The surface covered by this antibody Fv, on the small ubiquitin-related modifier of Plectus sambesii, was made up of strands, acidic loops and a short helix bearing phenylalanines. No design here was made or assayed, and all structures and binding effects were predictions.

Target sequence: MKCNVIKNLIDQLNKVQISAASQSAPAAAASVATTTIKSGQRSITVKVIDQDGRQIEFQMNYDSKLGRVMTQYAARKGMPVKSLKFSFDGVRVQEEHTPEFFDMEDGDIIEVFHLTEGGCY

Starting heavy and light variable domains: VH: QVQLQQSGPELVRPGASVKISCKASGYISKADVMNWVKQRPGQGLEWIGWITPDDGETKYNEKFKGKATLTVDKSSSTAFMQLSSLTSEDSAVYFCATRKRYALNYWGQGTTVTVSS VL: DIVMTQAAFSNPVTLGTSASISCRSSKSLSPYYLDRSVYWYLQRPGQSPQLLIYRISKRFSGVPDRFSGSGSGTDFALRISRVEAEDVGVYYCGQSVRGVPTFGTGTKLELK

The predicted pose of the binder on its target:
Amino acid sequence: MKCNVIKNLIDQLNKVQISAASQSAPAAAASVATTTIKSGQRSITVKVIDQDGRQIEFQMNYDSKLGRVMTQYAARKGMPVKSLKFSFDGVRVQEEHTPEFFDMEDGDIIEVFHLTEGGCY
Amino acid sequence: QVQLQQSGPELVRPGASVKISCKASGYISKADVMNWVKQRPGQGLEWIGWITPDDGETKYNEKFKGKATLTVDKSSSTAFMQLSSLTSEDSAVYFCATRKRYALNYWGQGTTVTVSS
Amino acid sequence: DIVMTQAAFSNPVTLGTSASISCRSSKSLSPYYLDRSVYWYLQRPGQSPQLLIYRISKRFSGVPDRFSGSGSGTDFALRISRVEAEDVGVYYCGQSVRGVPTFGTGTKLELK
Repeated sequence: MKCNVIKNLIDQLNKVQISAASQSAPAAAASVATTTIKSGQRSITVKVIDQDGRQIEFQMNYDSKLGRVMTQYAARKGMPVKSLKFSFDGVRVQEEHTPEFFDMEDGDIIEVFHLTEGGCY
Repeated sequence: QVQLQQSGPELVRPGASVKISCKASGYISKADVMNWVKQRPGQGLEWIGWITPDDGETKYNEKFKGKATLTVDKSSSTAFMQLSSLTSEDSAVYFCATRKRYALNYWGQGTTVTVSS
Repeated sequence: DIVMTQAAFSNPVTLGTSASISCRSSKSLSPYYLDRSVYWYLQRPGQSPQLLIYRISKRFSGVPDRFSGSGSGTDFALRISRVEAEDVGVYYCGQSVRGVPTFGTGTKLELK
């Protein structure tokens, strides 16, 4: 059984897929349509950047869940959100996390990576 | 704001283990990452690893895997580092430091570990 | 691994003049990490390190505005205008790509 060979092939395909999808992504600094509620909630811009340096910006409320960002990012890339790992400052981002949880500043960066799912057989 | 109080100096024998504590006071977010840094006399800073206080996720410098073990006690807001199989190369000052937004923003006072026979 | 390189000593400076401390990374830190990865610490004699600058050029809380950071790619600098006696110590640059911090070797700032 050659698990390492299959894993390496999957990793190569994922890298190619991310690059191709990023080339077709909108150039606009699209934001999450999580509107700032007129309650005076703090708004923040969060950047999601992949391994190739391609980024999408999201504007959101400081206390809103990052799960919405993760889902919208995955949708724009044409990928299942479960195939992606999101990380802030090396710590995995979970769907229930918020910019407030991480004490983020405007323009802070979330990195996104492909998860490698390799079954041996 | 955030203050990190480390345990006192340790004098230990080769082959023993030591456990250093780092107690946090003031505001500490669940997202704050507790880092540990080694500094031998007259030398620079060497990162050992970090631990998240919320769920205990860790990451280690490969050089310290098997040497250092990081844990947290959330109820007392205290992080710990155990150093095992001590040698003279482990004699150093050890710092805890919080990391937020890529930077080690608050540092403990340091704990001197001296390994002597 | 990203290696951060510093000269061990700065040129000695006179009080009230400016100083510059250089730091070079072994890999470009440009577009992926420019805003989050480079920082500067001061360690005064007998003290713990203290954060001065993060994200290349942002001053940490309470840091005087005579400290400034700059740089891009592989070359970074800390500039100190109007050096004071309390600025004596060792300056470390560092970076934290993907949550893995590395430190420069340190540059000692000395007064004439």

Residues were numbered sequentially along each chain, not by an antibody convention. Each mutant was built on the working design, the best so far, which was initially the starting Fv.

The first mutant changed heavy R to K at position 99 and heavy Y to F at position 102, both in CDR-H3. R99 had packed on target D89, made a salt bridge with it and hydrogen-bonded to its backbone. Y102 had packed on and hydrogen-bonded to D89, and bonded to the backbone of target I109. Predicted affinity turned out about the same, and the working design stayed. In a shifted pose, K99 kept only the salt bridge, while F102 lost the I109 bond but retained D89 and packed on target F88. A new hydrogen bond from light S96 to D89 may have helped offset the losses.

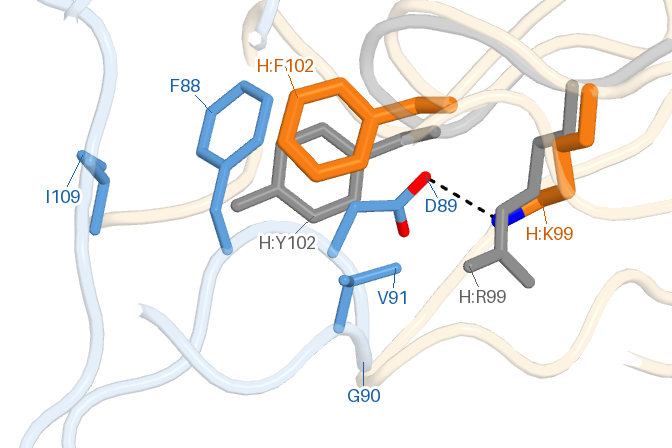
Heavy R99K and Y102F near target F88, D89 and I109, with old side chains in gray, new ones in orange and target residues in blue. Each close-up shows one of several predicted models, with close polar atoms joined by dashes; the text goes by what most predictions agree on, which may be fewer bonds.

The next mutant combined heavy R to T at position 99, light S to F at position 96 and light R to G at position 98. Heavy R99 had held target D89, light S96 had grazed it, and light R98 had made a salt bridge with target E111. The predicted change in binding was a large decrease. No reliable pose emerged. Removing two partners for the target's acids was a plausible cause, though the bulky phenylalanine could also have contributed.

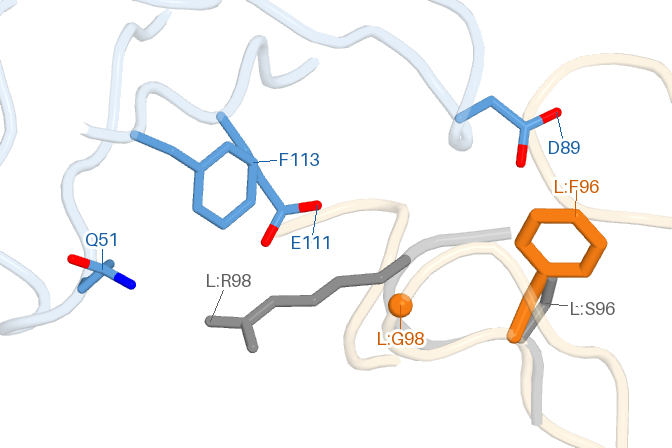
Light R98G and S96F laid onto the earlier pose, near target D89, E111 and F113.

Heavy A to S at position 31 altered a CDR-H1 residue that had packed on the target's helix at F101 and F102. Relative to the working design, it left the predicted association essentially unaltered and was not kept. Serine preserved the packing and hydrogen-bonded to the F101 backbone, perhaps gaining no more than it cost to strip water from the hydroxyl.

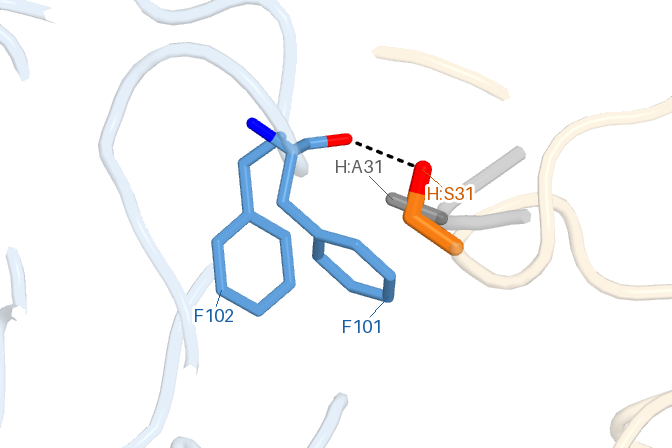
Heavy A31S beside target F101 and F102.

Light R to P at position 36 replaced a CDR-L1 residue that had packed on target I109 and made a salt bridge with E111. Following this mutation, the target was predicted to be bound less well. The pose was uncertain, but proline lacks arginine's reach and charge and may also have distorted the loop.

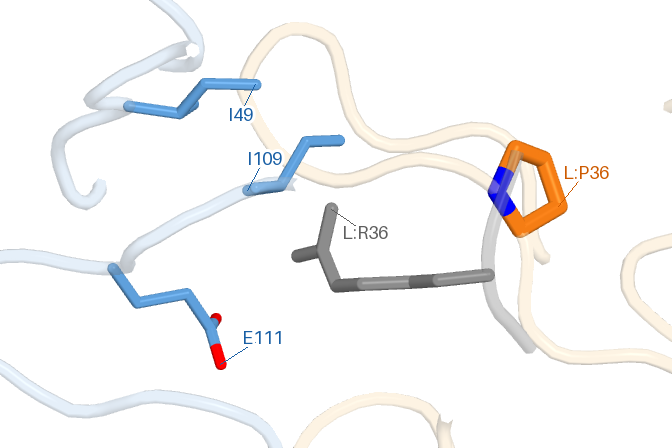
Light R36P laid onto the earlier pose, near target I49, I109 and E111.

Heavy R to I at position 99 was paired with heavy Y to W at position 102. Both original residues had contacted target D89, and Y102 had also reached I109. Predicted affinity turned out far lower. No dependable pose was found. Isoleucine could not pair with the aspartate, and tryptophan may have crowded the site, but the effects could not be separated.

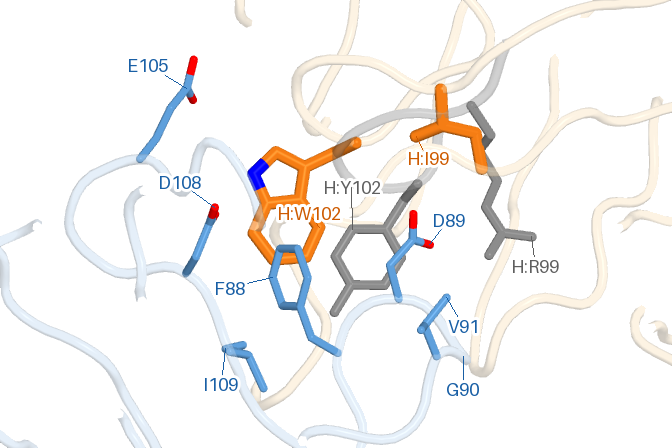
Heavy R99I and Y102W laid onto the earlier pose, near target F88, D89 and I109.

Another mutant carried heavy R to Y at position 99 and light G to Q at position 99. The arginine had paired with target D89, and the CDR-L3 glycine had lain at the fringe of D89 and G90. The computed change in binding was a decrease. Without a trustworthy pose, lost charge and added bulk both remained possible explanations.

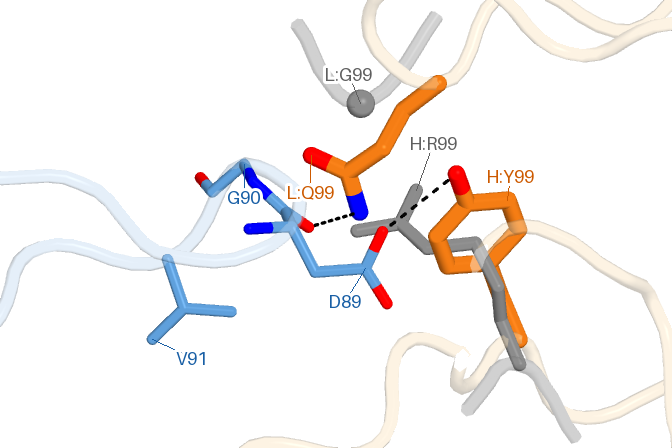
Heavy R99Y and light G99Q near target D89, G90 and V91.

Heavy A to S at position 31 returned alongside heavy D to E at position 54, in CDR-H2. The alanine had rested on target F101 and F102, while the aspartate had made no lasting contact. Relative to the working design, the pair left the modelled association about the same, and neither was kept. S31 again bonded to the F101 backbone, and the longer E54 reached F101, though an acid was probably an indifferent partner for that nonpolar residue.

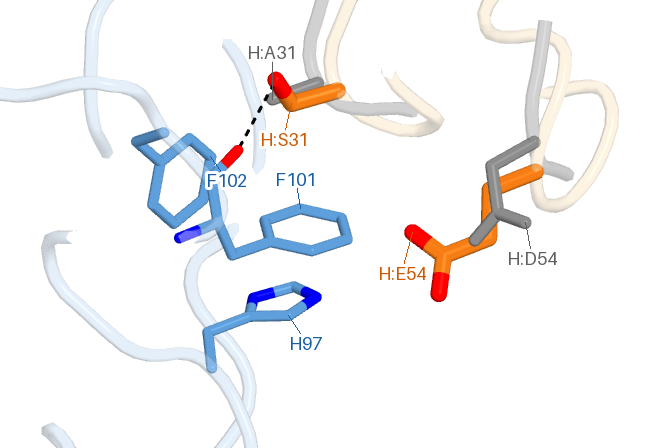
Heavy A31S and D54E near target H97, F101 and F102.

Light R to K at position 36 exchanged the residue touching target I109 and E111 for another long, basic one. The target was then predicted to be bound about as well as before, so arginine stayed. Lysine still packed on I109 but lost the E111 salt bridge, suggesting that this bridge was dispensable.

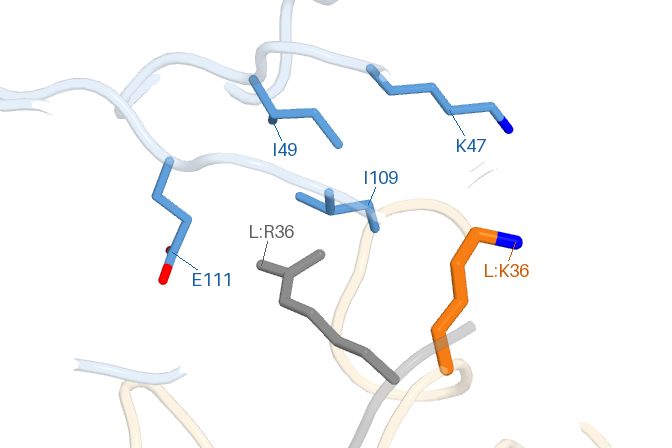
Light R36K near target I109 and E111.

Heavy A to G at position 31 removed the methyl group that had packed on target F101 and F102. Predicted affinity turned out higher, and this mutant became the working design. The pose shifted, G31 made a backbone-to-backbone hydrogen bond with F101, and heavy D54 came to pack on F101. Having no side chain probably let the loop settle against the helix in a way that alanine and serine did not.

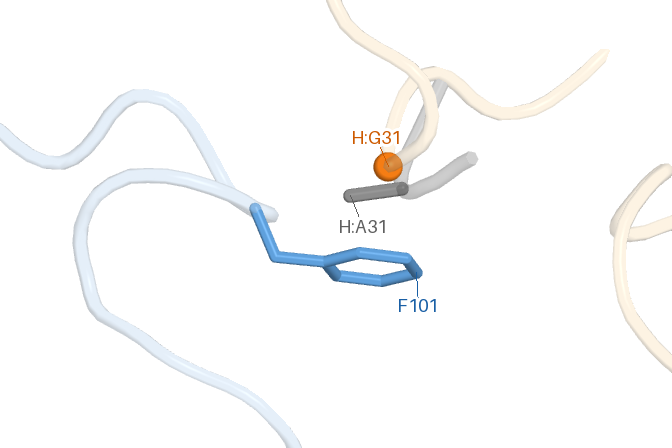
Heavy A31G beside target F101, with the old binder laid onto the new pose.

Heavy R to A at position 99 was then combined with light P to D at position 31. The arginine had engaged target D89, whereas the proline had no persistent contact. The predicted change in binding was a steep decrease. No credible pose remained. Alanine probably left D89 without its charged partner, although the new aspartate may also have been unwelcome near an acidic target.

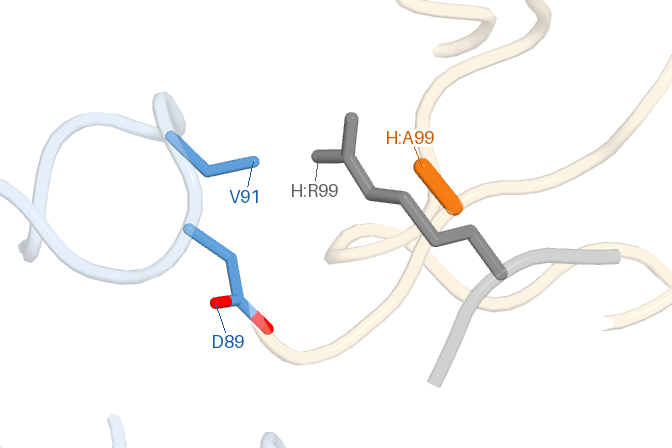
Heavy R99A near target D89 and V91.

A triple mutant introduced heavy D to Y at position 54, light Y to W at position 32 and light R to K at position 36. In the working design, these residues had packed on target F101, on I49 and G53, and on I109, respectively. Relative to that design, the mutations strengthened the predicted association, and all were carried forward. Heavy Y54 packed on target H97 and F101, light W32 covered I49 and G53, and light K36 kept I109 while forming a salt bridge with D108. Larger aromatic surfaces and the new charge pair were all plausible contributors. Lysine alone had made little difference earlier, but in another pose.

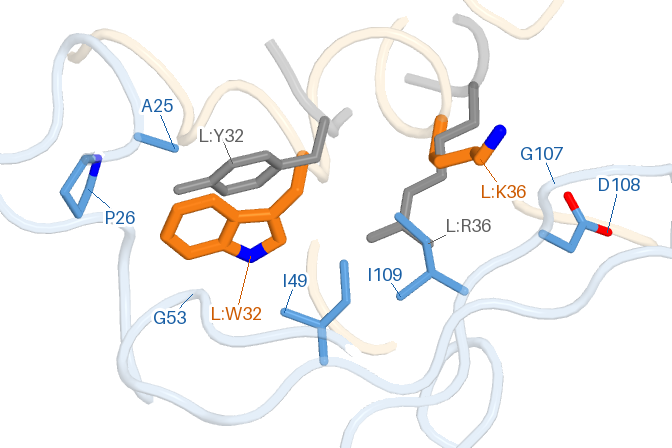
Light Y32W and R36K near target I49, G53, D108 and I109.

Heavy G to S at position 31 came with light P to D at position 31. The glycine had bonded to the backbone of target F101, and the proline had no steady contact. Following these mutations, the target was predicted to be bound less well. Heavy S31 packed on F101 and F102 and hydrogen-bonded to the F101 backbone, but the link between the two backbones was gone. This fitted a preference for glycine, although light D31, which still made no steady contact, could have shared responsibility.

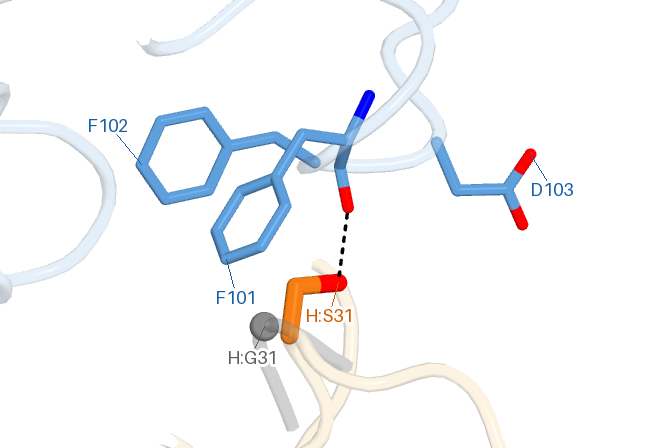
Heavy G31S near target F101, F102 and D103.

The next mutant joined heavy Y to D at position 54, heavy R to H at position 99 and light K to N at position 27. Y54 had packed on target H97 and F101, R99 had held D89, and K27 had no regular contact. Predicted affinity turned out much lower. Neither D54 nor N27 engaged the target, and H99 kept the packing and hydrogen bond at D89 without the salt bridge. As the pose shifted, heavy R101 gained contacts with target D89 and D108 but lost its salt bridge to D103, while heavy G31 lost its bond to F101. Weaker holds on both the helix and D89 probably contributed.

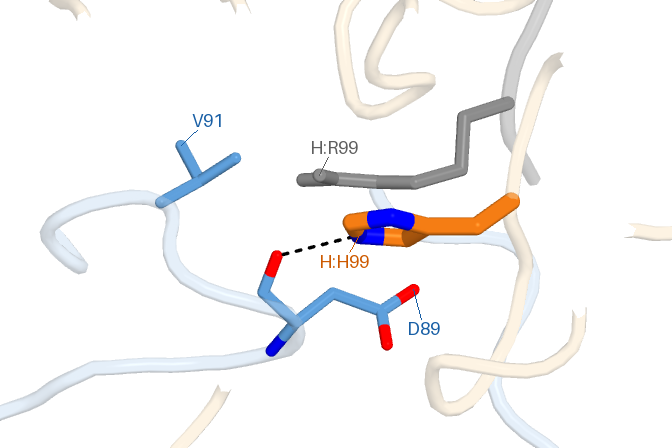
Heavy R99H near target D89 and V91.

Heavy K to R at position 100 was paired with light Y to H at position 54, a framework site. The lysine had packed on target D103, and the tyrosine by then only brushed E105. The computed change in binding was an increase, and both mutations entered the working design. R100 still packed on D103, H54 made no stable contact, and neighboring heavy R101 gained packing on target F88. A subtle adjustment of CDR-H3 was possible, but the mutated residues' own contacts did not explain the gain.

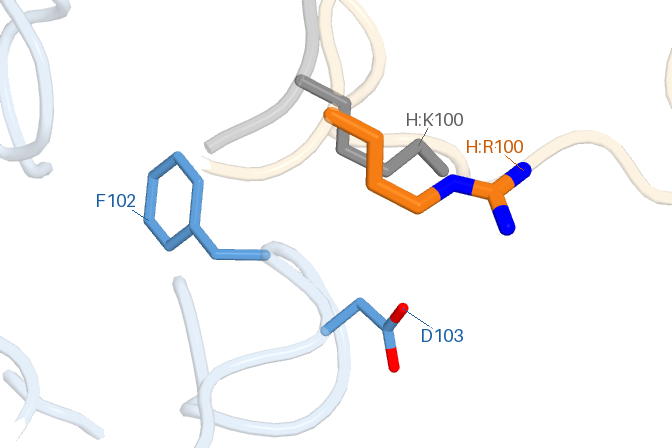
Heavy K100R near target F102 and D103.

Light S to T at position 96 added a methyl group to a residue that had only skimmed target D89. Relative to the working design, it did not appreciably alter the predicted association and was set aside. Threonine remained equally peripheral, and heavy Y102 lost its packing on target F88 at no evident cost.

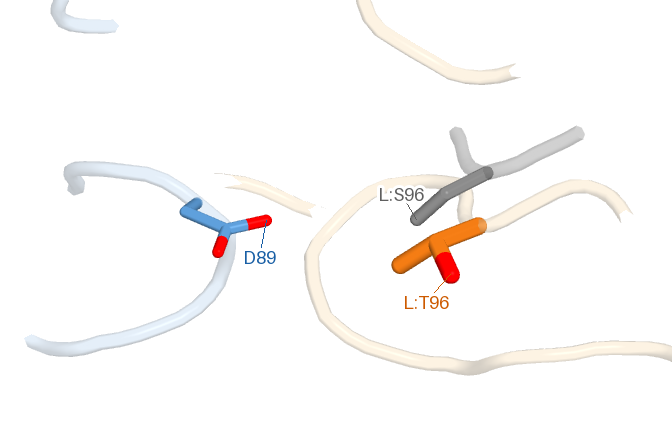
Light S96T beside target D89.

Heavy K to P at position 30 was combined with light K to E at position 58. The heavy lysine had packed on target F101, and the light one had made a salt bridge with E105. The target was predicted to be bound about as well as before, and neither mutation was kept. P30 maintained the packing, E58 lost contact, and heavy E57 lost a hydrogen bond to the backbone of target R92. A new salt bridge from heavy R101 to target D108 may have compensated.

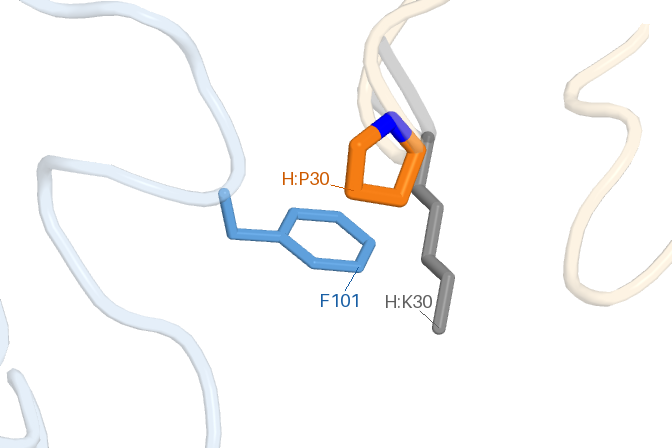
Heavy K30P beside target F101.

The best design overall therefore carried heavy G31, Y54 and R100 with light W32, K36 and H54. Its predicted binding was far better than that of the starting Fv, and its interface was modelled with confidence.

Final sequences: VH: QVQLQQSGPELVRPGASVKISCKASGYISKGDVMNWVKQRPGQGLEWIGWITPYDGETKYNEKFKGKATLTVDKSSSTAFMQLSSLTSEDSAVYFCATRRRYALNYWGQGTTVTVSS VL: DIVMTQAAFSNPVTLGTSASISCRSSKSLSPWYLDKSVYWYLQRPGQSPQLLIHRISKRFSGVPDRFSGSGSGTDFALRISRVEAEDVGVYYCGQSVRGVPTFGTGTKLELK

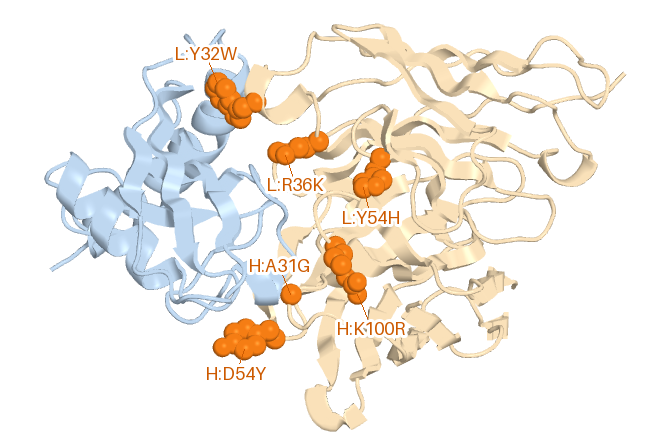
The final complex, with the target in pale blue, the binder in pale orange and side chains that differ from the start as orange spheres.

In sum, the predictions favored long, basic side chains facing the target's acids: heavy R99 at D89, heavy R101 at D103 and E105, and light K36, R55 and R98 at D108, E105 and E111, respectively. Every mutant with neither arginine nor lysine at heavy position 99 fared worse, although each carried other mutations too. At the target's helix, they favored glycine at heavy position 31, whose backbone bonded to F101. Aromatic residues covered the nonpolar patches, with heavy Y54 on target F101, heavy Y102 on F88 and light W32 on I49, G53 and I109, though none was tested alone. The predictions argued against removing the positive charge at heavy position 99, restoring a side chain at heavy position 31 and placing proline at light position 36, and, less certainly, against aspartate at light position 31.